Scientist: The target is a bacterial SnoaL-like domain-containing protein: MTPFDDPQAELAWMFLQSLCEGGDLDEGFALLSNDFTYWSIVTRTELDKKTFRRAVERRKQVFEVNIELIRCVNEGETVVVEGHCDGVSADRTRYDSPFVCIFETRDGMIISLREYSDTQSLAEVYPVACATPGRC

The starting binder is a nanobody: QVQLVESGGGLVRTGGSLRLSCAASGSLFGPYLMKWYRQAPGLQREWIATIMTNGATVYASSVEGRFTGSRENEETVYLYLNNLEPEDTAVYYCEVRIPFSDLQYWGQGTQVTVSS

The two are predicted to dock like this:
């Protein structure tokens, strides 16, 4: 495997891996700007950096995930990552979703992430711990 | 396959400095994203710095301002440890993570001991 051709793609990869089983959230969140925002098609709401970190910490208490990255396409400071996420909750319910993440970067930092994933798969498999506060 | 060798550890007094190095070799082409961790006796391994392929470096808050990472070339990075305290005593490891795969490689570690 060769290194990324673009430092922005490298940032996106590093960040996504930090959210997975065995990842280090302190490392991942050090890549995010202070004004970072997160948006997800599942919730259709925007979170600031602090709120997003709490959401990730809560998800990790319910289940860990691993990702397979299928492709990464970038132009300038925009990175699009296509992948597949899977995990198993403590009650052995399986979560399995394709995703697309769109990252914006600036000055070597990630300033935003928009996540598109299978909203039906999450709701059917993981209604109690889904990322949407009102949807569980 | 990638092989990693750390070096530069040793015994220093409080306030001293050391330069650690990590050299990667193997069948892979191009620069490696390289990370530094440490593990003190009885504690869990702690992430301390990541050195990107372009040389940009990100630090854990516990070492920011005192430790500096740099990249010499595609296979070699340094970690400069300054203003060392006894709490920095640990084995220091480097890690390479291969993009788009589950592959990661660790070195054997280099001991840093800080005496009062």
């Amino acid at each position: 495997m060769t290194p990324f051709d673009d430092p922005q793609a490298e940032l996106a990869w590093m960040f996504l891996q930090s959210l997975c089983e065995g990842g280090d959230l302190d490392e991942g969140f050090a890549l995010l700007s202070n004004d970072f925002t997160y948006w997800s098609i599942v919730t259709r709401t925007e979170l600031d950096k602090k709120t997003f970190r709490r959401a990730v910490e809560r998800r990790k208490q319910v289940f860990e995930v691993n990702i397979e990255l299928i492709r990464c396409v970038n132009e300038g400071e925009t990175v699009v990552v296509e992948g597949h996420c899977d995990g198993v909750s403590a009650d052995r319910t399986r979560y399995d979703s394709p995703f697309v993440c769109i990252f914006e970067t600036r000055d070597g930092m990630i300033i935003s992430l928009r996540e598109y994933s299978d909203t039906q798969s999450l709701a059917e498999v993981y209604p109690v711990a889904c990322a949407t506060p009102g949807r569980c | 396959q990638v092989q990693l060798v750390e070096s530069g550890g040793g015994l220093v007094r409080t306030g001293g400095s050391l330069r650690l190095s990590c050299a990667a070799s193997g069948s892979l082409f191009g620069p490696y994203l390289m990370k530094w961790y440490r593990q003190a006796p009885g504690l869990q391994r702690e992430w301390i710095a990541t050195i990107m392929t372009n040389g940009a470096t990100v630090y854990a808050s516990s070492v920011e301002g005192r430790f500096t990472g740099s990249r010499e070339n595609e296979e070699t990075v340094y970690l400069y440890l300054n203003n060392l305290e006894p709490e920095d005593t640990a084995v220091y490891y480097c890690e390479v993570r291969i993009p788009f795969s589950d592959l990661q490689y660790w070195g054997q570690g280099t001991q840093v001991t800080v005496s009062s």

How does it sit on the target?

Colleague: Every structure and binding effect we discuss is a computed prediction, not a measurement. Numbering is sequential along each chain, with no antibody scheme.

The nanobody covers a mostly helical surface. Its Leu33, in the CDR1 loop, and Thr50 and Met52, in CDR2, gather around target Met14. Binder Thr53 hydrogen-bonds to target Glu10, while binder Lys35 forms a salt bridge with target Glu27, against which framework Trp47 also rests. In CDR3, Pro99 lies against target Phe4 and Trp13, and Phe100 against target Phe4 and Leu69.

Scientist: Is the interaction likely to be reinforced by mutating binder Thr53 to Ile and Phe100 to Ile?

Colleague: No, likely badly undermined. Isoleucine lacks the hydroxyl that Thr53 offers target Glu10, and at 100 it removes an aromatic ring from beside target Phe4 and Leu69. Either loss could matter, but the mutant has no reliable modelled placement, so its contacts are unknown.

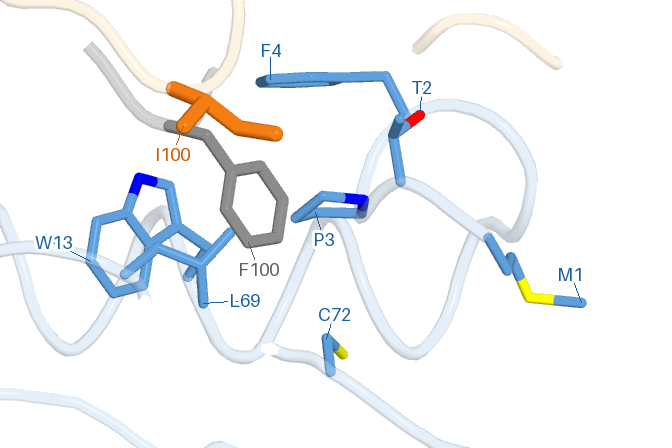
Binder Phe100 to Ile near target Phe4, Trp13 and Leu69, with the old side chain gray, the new one orange and target residues blue. The close-ups each come from a single predicted structure, whose polar contacts are dashed; the text counts only contacts that most of the models share.

Scientist: Is the mutant with Pro31 to Arg, Val58 to Thr and Arg97 to His better, worse or the same as the baseline?

Colleague: Predicted worse, with an uncertain pose. Pro31 only grazes target Pro3, but Val58 rests on target Ala30 and Leu31, a nonpolar patch that may suit threonine less. Histidine may also be too short to keep Arg97's hydrogen bond to target Gln17.

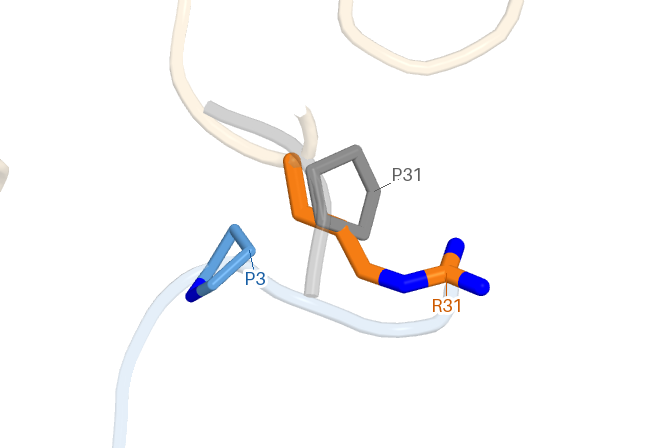
Binder Pro31 to Arg beside target Pro3.

Scientist: Do Leu33 to Val and Pro99 to Val undermine what the baseline does well?

Colleague: Yes, they undermine predicted binding, and no clear pose emerges. A shorter side chain at 33 may fail to reach target Glu10 and Met14, while replacing Pro99 may loosen the loop beside target Phe4 and Trp13. The two effects can't be separated here.

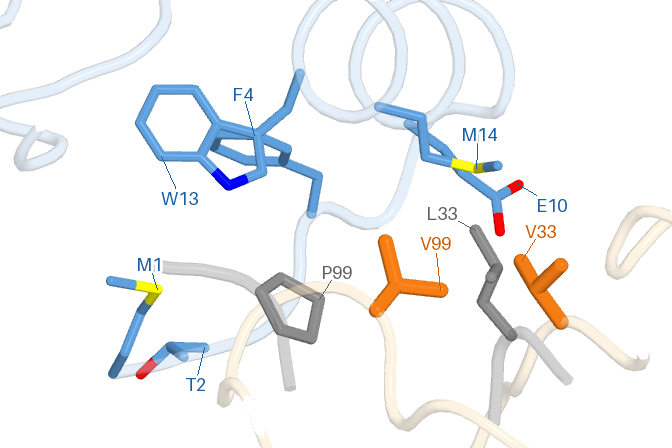
Binder Pro99 to Val and Leu33 to Val, with target Phe4, Glu10, Trp13 and Met14.

Scientist: Does binding get worse or better with Arg97 to Leu, Pro99 to Phe and Ser101 to Leu?

Colleague: Much worse, most likely. Leucine cannot replace Arg97's hydrogen bond to target Gln17, and phenylalanine puts a large ring where proline meets target Phe4 and Trp13. Ser101 has no stable contact to lose. Without a dependable structure, these remain possible causes.

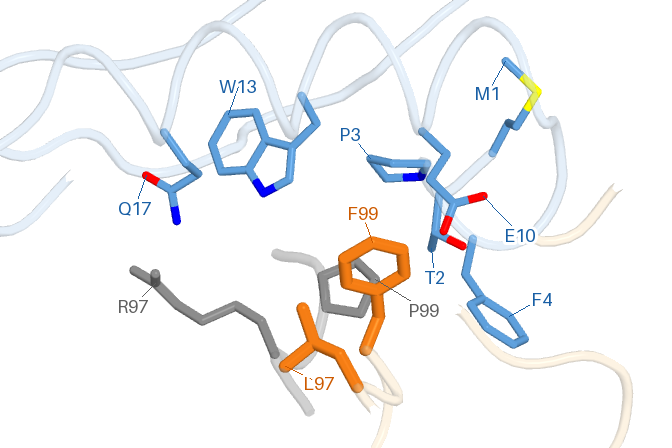
Binder Pro99 to Phe and Arg97 to Leu, with target Phe4, Trp13 and Gln17.

Scientist: Can a mutant with Leu28 to Val, Phe29 to Trp and Pro31 to Trp out-bind the baseline?

Colleague: No, it is predicted to tie, so the baseline stays. Position 28 remains out of contact, 29 loses a faint touch on target Met1, and 31 brushes target Phe4 instead of Pro3. Bigger rings at this edge seem to find little to hold.

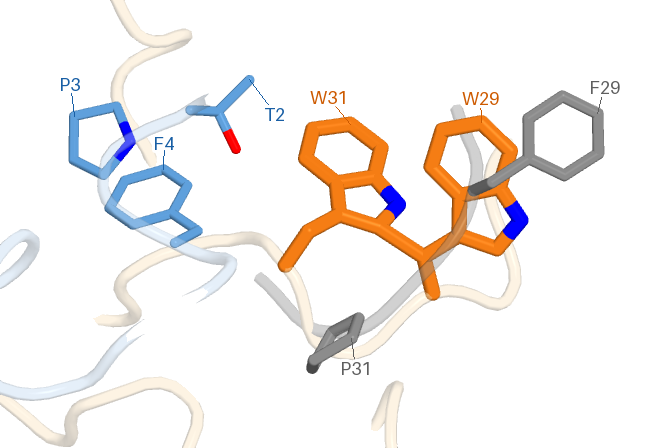
Binder Pro31 to Trp and Phe29 to Trp, with target Thr2, Pro3 and Phe4.

Scientist: Are Leu33 to Lys and Ile98 to Phe likely to reinforce the interaction?

Colleague: No, they likely weaken it severely, and the pose is unresolved. Lysine might seem a partner for target Glu10, but Leu33 also covers target Met14, where burying a charge could be costly. Ile98 only skims target Trp13, though a ring there might disturb the loop.

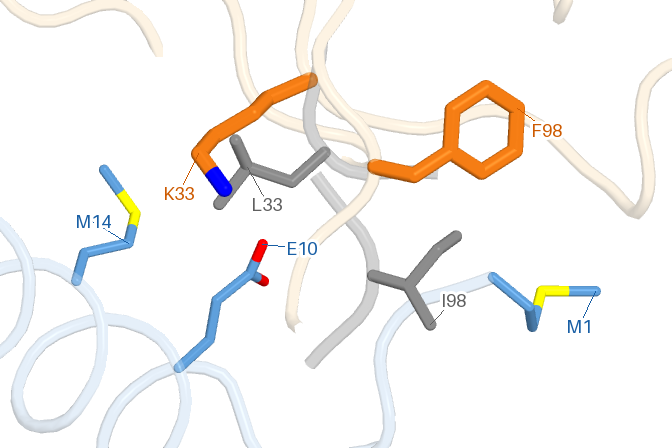
Binder Leu33 to Lys and Ile98 to Phe, with target Met1, Glu10 and Met14.

Scientist: Is Leu33 to Val with Thr50 to Ile better, worse or the same?

Colleague: Worse, by prediction. Both original residues touch target Met14, and Thr50 also hydrogen-bonds to target Glu27, which isoleucine's side chain cannot do. The new contacts are uncertain, but extra hydrophobic bulk at 50 apparently fails to offset the missing hydroxyl or shorter residue 33.

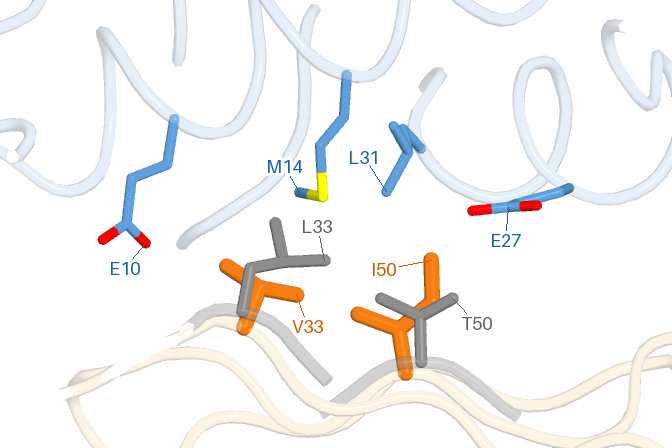
Binder Leu33 to Val and Thr50 to Ile, with target Glu10, Met14, Glu27 and Leu31.

Scientist: Do Thr50 to Val and Phe100 to Leu undermine the baseline?

Colleague: Yes, the computed loss is large, with no trustworthy pose. Valine keeps threonine's shape but gives up the hydrogen bond to target Glu27. Leucine stays hydrophobic but offers target Phe4 and Leu69 no flat ring. Hydrophobicity alone seems insufficient at one or both sites.

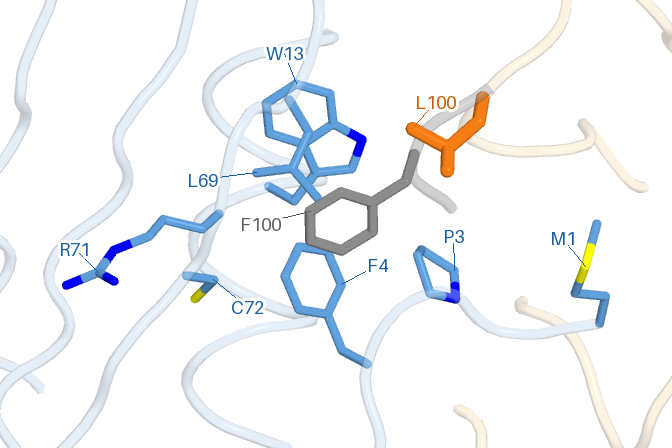
Binder Phe100 to Leu, with target Phe4, Trp13, Leu69 and Cys72.

Scientist: Does binding get worse or better with Ser101 to Lys and Gln104 to Lys?

Colleague: Better, most likely, and this becomes the baseline. Neither original residue has a lasting contact; Lys101 just grazes target Trp13, and Lys104 stays clear. However, binder Arg97 and Phe100 now both press against that tryptophan. The lysines may shift CDR3 or complement the acidic surface from a distance, and neither can take sole credit.

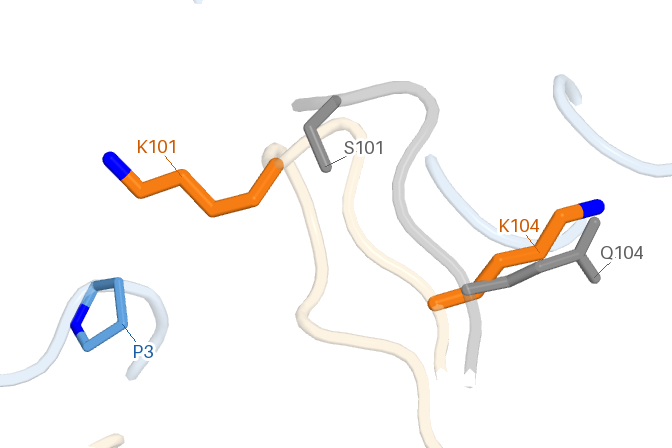
Binder Ser101 to Lys and Gln104 to Lys, with target Pro3.

Scientist: Can adding Phe29 to Asn and Pro99 to Leu out-bind that baseline?

Colleague: No, the mutant is expected to fall short. Leu99 meets target Phe4 and Trp13 as proline does, and position 29 has no steady contact either way. The contacts don't explain the loss.

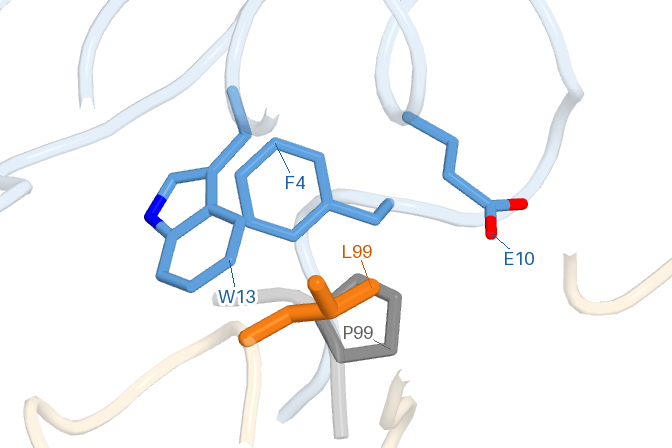
Binder Pro99 to Leu, with target Phe4, Glu10 and Trp13.

Scientist: Is the interaction likely to be reinforced by Phe29 to Gly with Pro99 to Leu?

Colleague: No, likely greatly undermined. Leu99 again reaches target Phe4 and Trp13, but binder Arg97 loses its packing against the latter. Only position 29 differs from the previous mutant, so glycine appears to hurt indirectly, perhaps by making CDR1 too flexible.

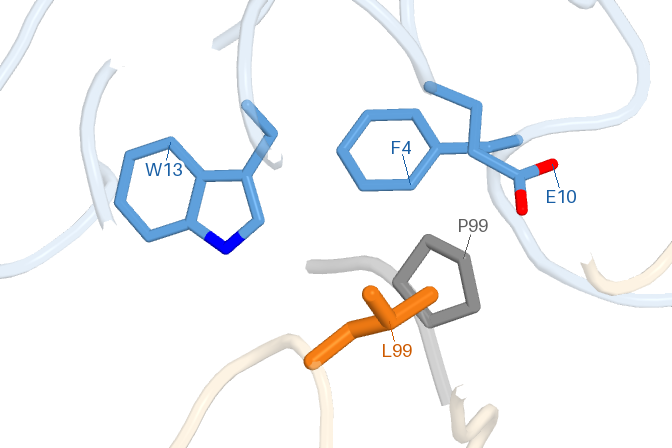
Binder Pro99 to Leu beside target Phe4, Glu10 and Trp13.

Scientist: Is the mutant with Phe29 to Asn, Tyr32 to His and Pro99 to Phe better, worse or the same?

Colleague: Predicted worse. Positions 29 and 32 remain off the target, and Phe99 keeps contact with target Phe4 and Trp13. Yet packing is lost between binder Thr53 and target Glu10, and between binder Arg97 and target Trp13, suggesting that the nanobody seats differently.

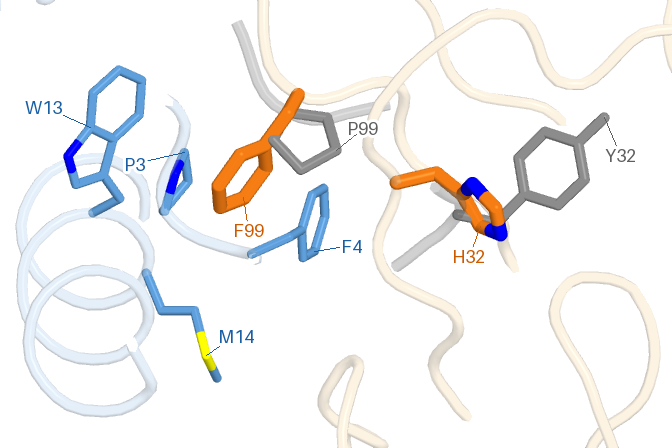
Binder Pro99 to Phe and Tyr32 to His near target Phe4, Trp13 and Met14, with the old binder laid onto the new pose.

Scientist: Do Phe29 to Tyr and Gly30 to Asn undermine what the baseline does well?

Colleague: Yes, modelled binding suffers. Tyr29 stays out of contact, while Asn30 gains a contact with target Met1, so the contacts don't account for it. Possibly the loop needs a backbone shape that glycine adopts more easily.

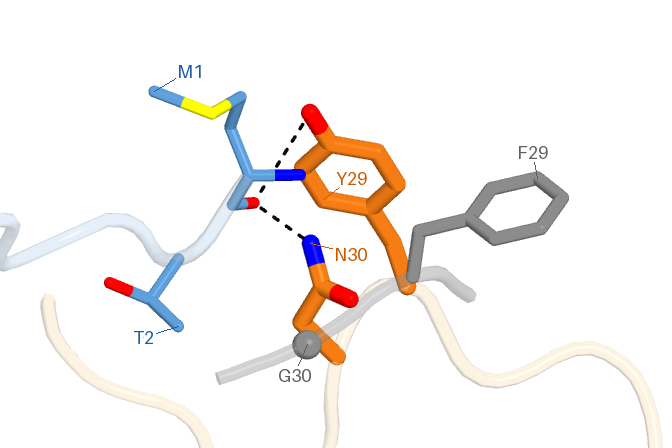
Binder Gly30 to Asn and Phe29 to Tyr, with target Met1 and Thr2.

Scientist: Does binding get worse or better with Met52 to Asn, Pro99 to Val and Phe100 to Ile?

Colleague: Far worse, most likely, with no settled pose. In the baseline, Met52 spans target Glu10, Leu11 and Met14, and Phe100 contacts target Phe4, Ala9, Trp13, Leu69 and Cys72. Smaller replacements could leave both patches poorly covered. What Val99 contributes is unclear.

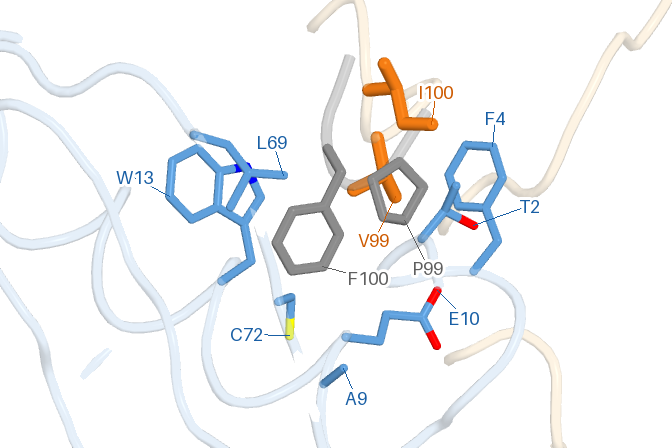
Binder Phe100 to Ile and Pro99 to Val, with target Phe4, Ala9, Trp13 and Leu69.

Scientist: Can a mutant with Gly30 to Ser and Pro99 to Glu out-bind the baseline?

Colleague: No, it falls short in the prediction. Position 30 stays off the target. Glu99 keeps target Phe4 but loses Trp13; binder Arg97 also leaves that tryptophan, and Phe100 loses both rings. A carboxylate probably suits this aromatic patch poorly, especially near acidic target Glu10, though Ser30 may share the blame.

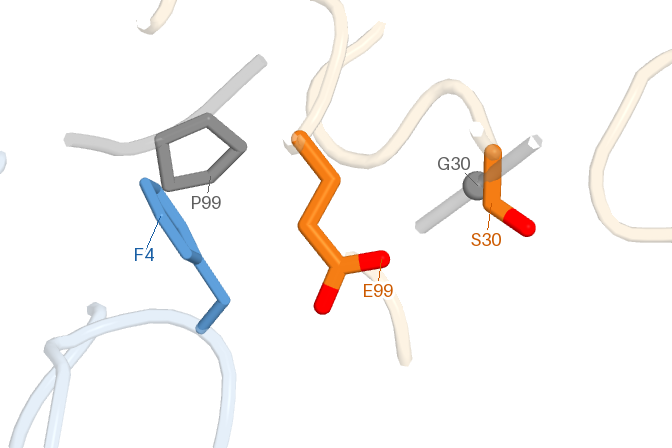
Binder Pro99 to Glu and Gly30 to Ser near target Phe4, with the old binder laid onto the new pose.

Scientist: Are Met52 to Arg and Pro99 to Leu likely to reinforce the interaction?

Colleague: Yes, it is likely reinforced, and both join the baseline. Arginine's long stem preserves methionine's packing against target Glu10, Leu11 and Met14, while its charged tip adds a salt bridge to that glutamate and a hydrogen bond to the backbone of target Pro7. Leu99 holds target Trp13 and trades Phe4 for Glu10. Binder Tyr37 also gains packing and a hydrogen bond with target Asp24, and binder Arg97 a hydrogen bond to target Gln17.

Arg52 is a plausible driver, but the earlier Leu99 mutants also change position 29, so neither mutation is isolated.

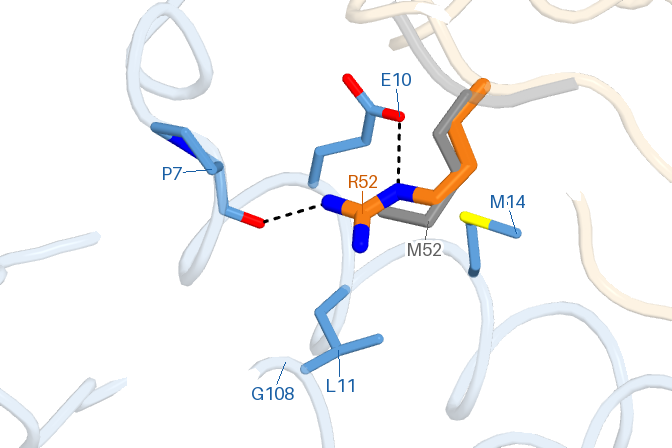
Binder Met52 to Arg, with target Pro7, Glu10, Leu11 and Met14.

Scientist: Is the mutant with Thr57 to Val, Leu99 to Val and Lys101 to Ser better, worse or the same as this baseline?

Colleague: Predicted better, and all three are kept. Position 57 remains out of contact, Val99 retains target Glu10 and Trp13, and Ser101 skims that tryptophan as lysine does. Binder Tyr37 lets go of target Asp24, and Arg52 loses packing against target Glu10 while keeping the salt bridge. These contacts don't explain the gain, but Lys101 appears dispensable here.

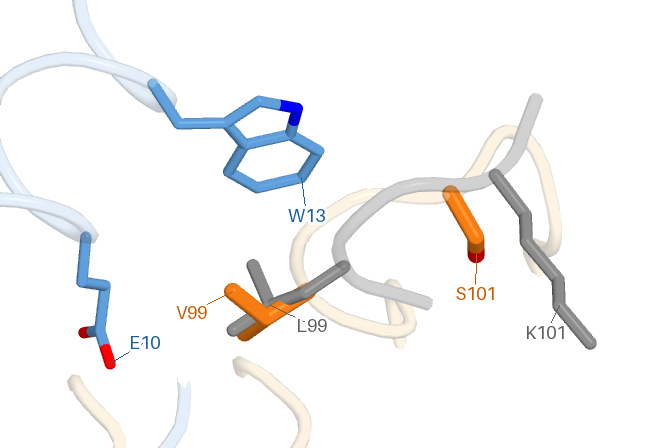
Binder Leu99 to Val and Lys101 to Ser, with target Glu10 and Trp13.

Scientist: Which design is best overall?

Colleague: This one, with a confidently modelled interface and predicted binding far better than the start. Its net mutations are Met52 to Arg, Thr57 to Val, Pro99 to Val and Gln104 to Lys: QVQLVESGGGLVRTGGSLRLSCAASGSLFGPYLMKWYRQAPGLQREWIATIRTNGAVVYASSVEGRFTGSRENEETVYLYLNNLEPEDTAVYYCEVRIVFSDLKYWGQGTQVTVSS

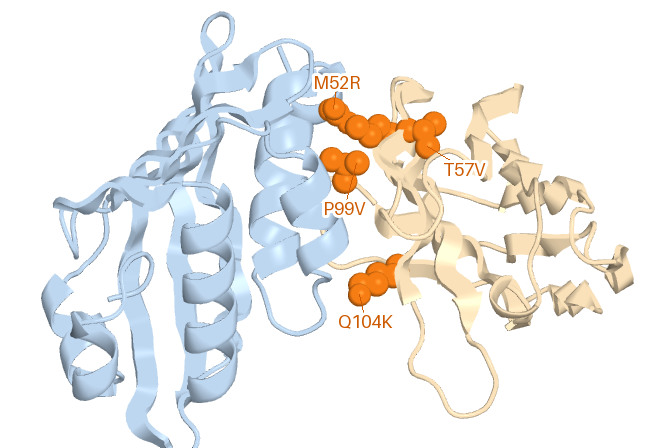
The final complex, with the target pale blue, the binder pale orange and side chains that differ from the start as orange spheres.

Scientist: What does this target want from a binder?

Colleague: The predictions favor hydrophobic cover for target Trp13 and Met14, with polar partners for the neighboring glutamates. Target Glu10 takes binder Arg52 and Thr53, while target Glu27 takes binder Lys35 and Thr50, with Trp47 alongside. On the binder, they favor leucine at 33, nonpolar valine at 58, an aromatic ring at 100, and arginine at 97 to reach both target Trp13 and Gln17.

Compact, nonpolar valine fits at 99, though it also appears in losing mutants, so context matters. Val57 and Lys104 accompany gains without steady contacts of their own.

The predictions argue against shortening or charging 33, removing the hydroxyls at 50 and 53, making 99 acidic, or replacing the ring at 100. They also suggest caution at binder Phe29 and Gly30, despite their scant contact. Since the mutations come in groups, each of these preferences is an inference.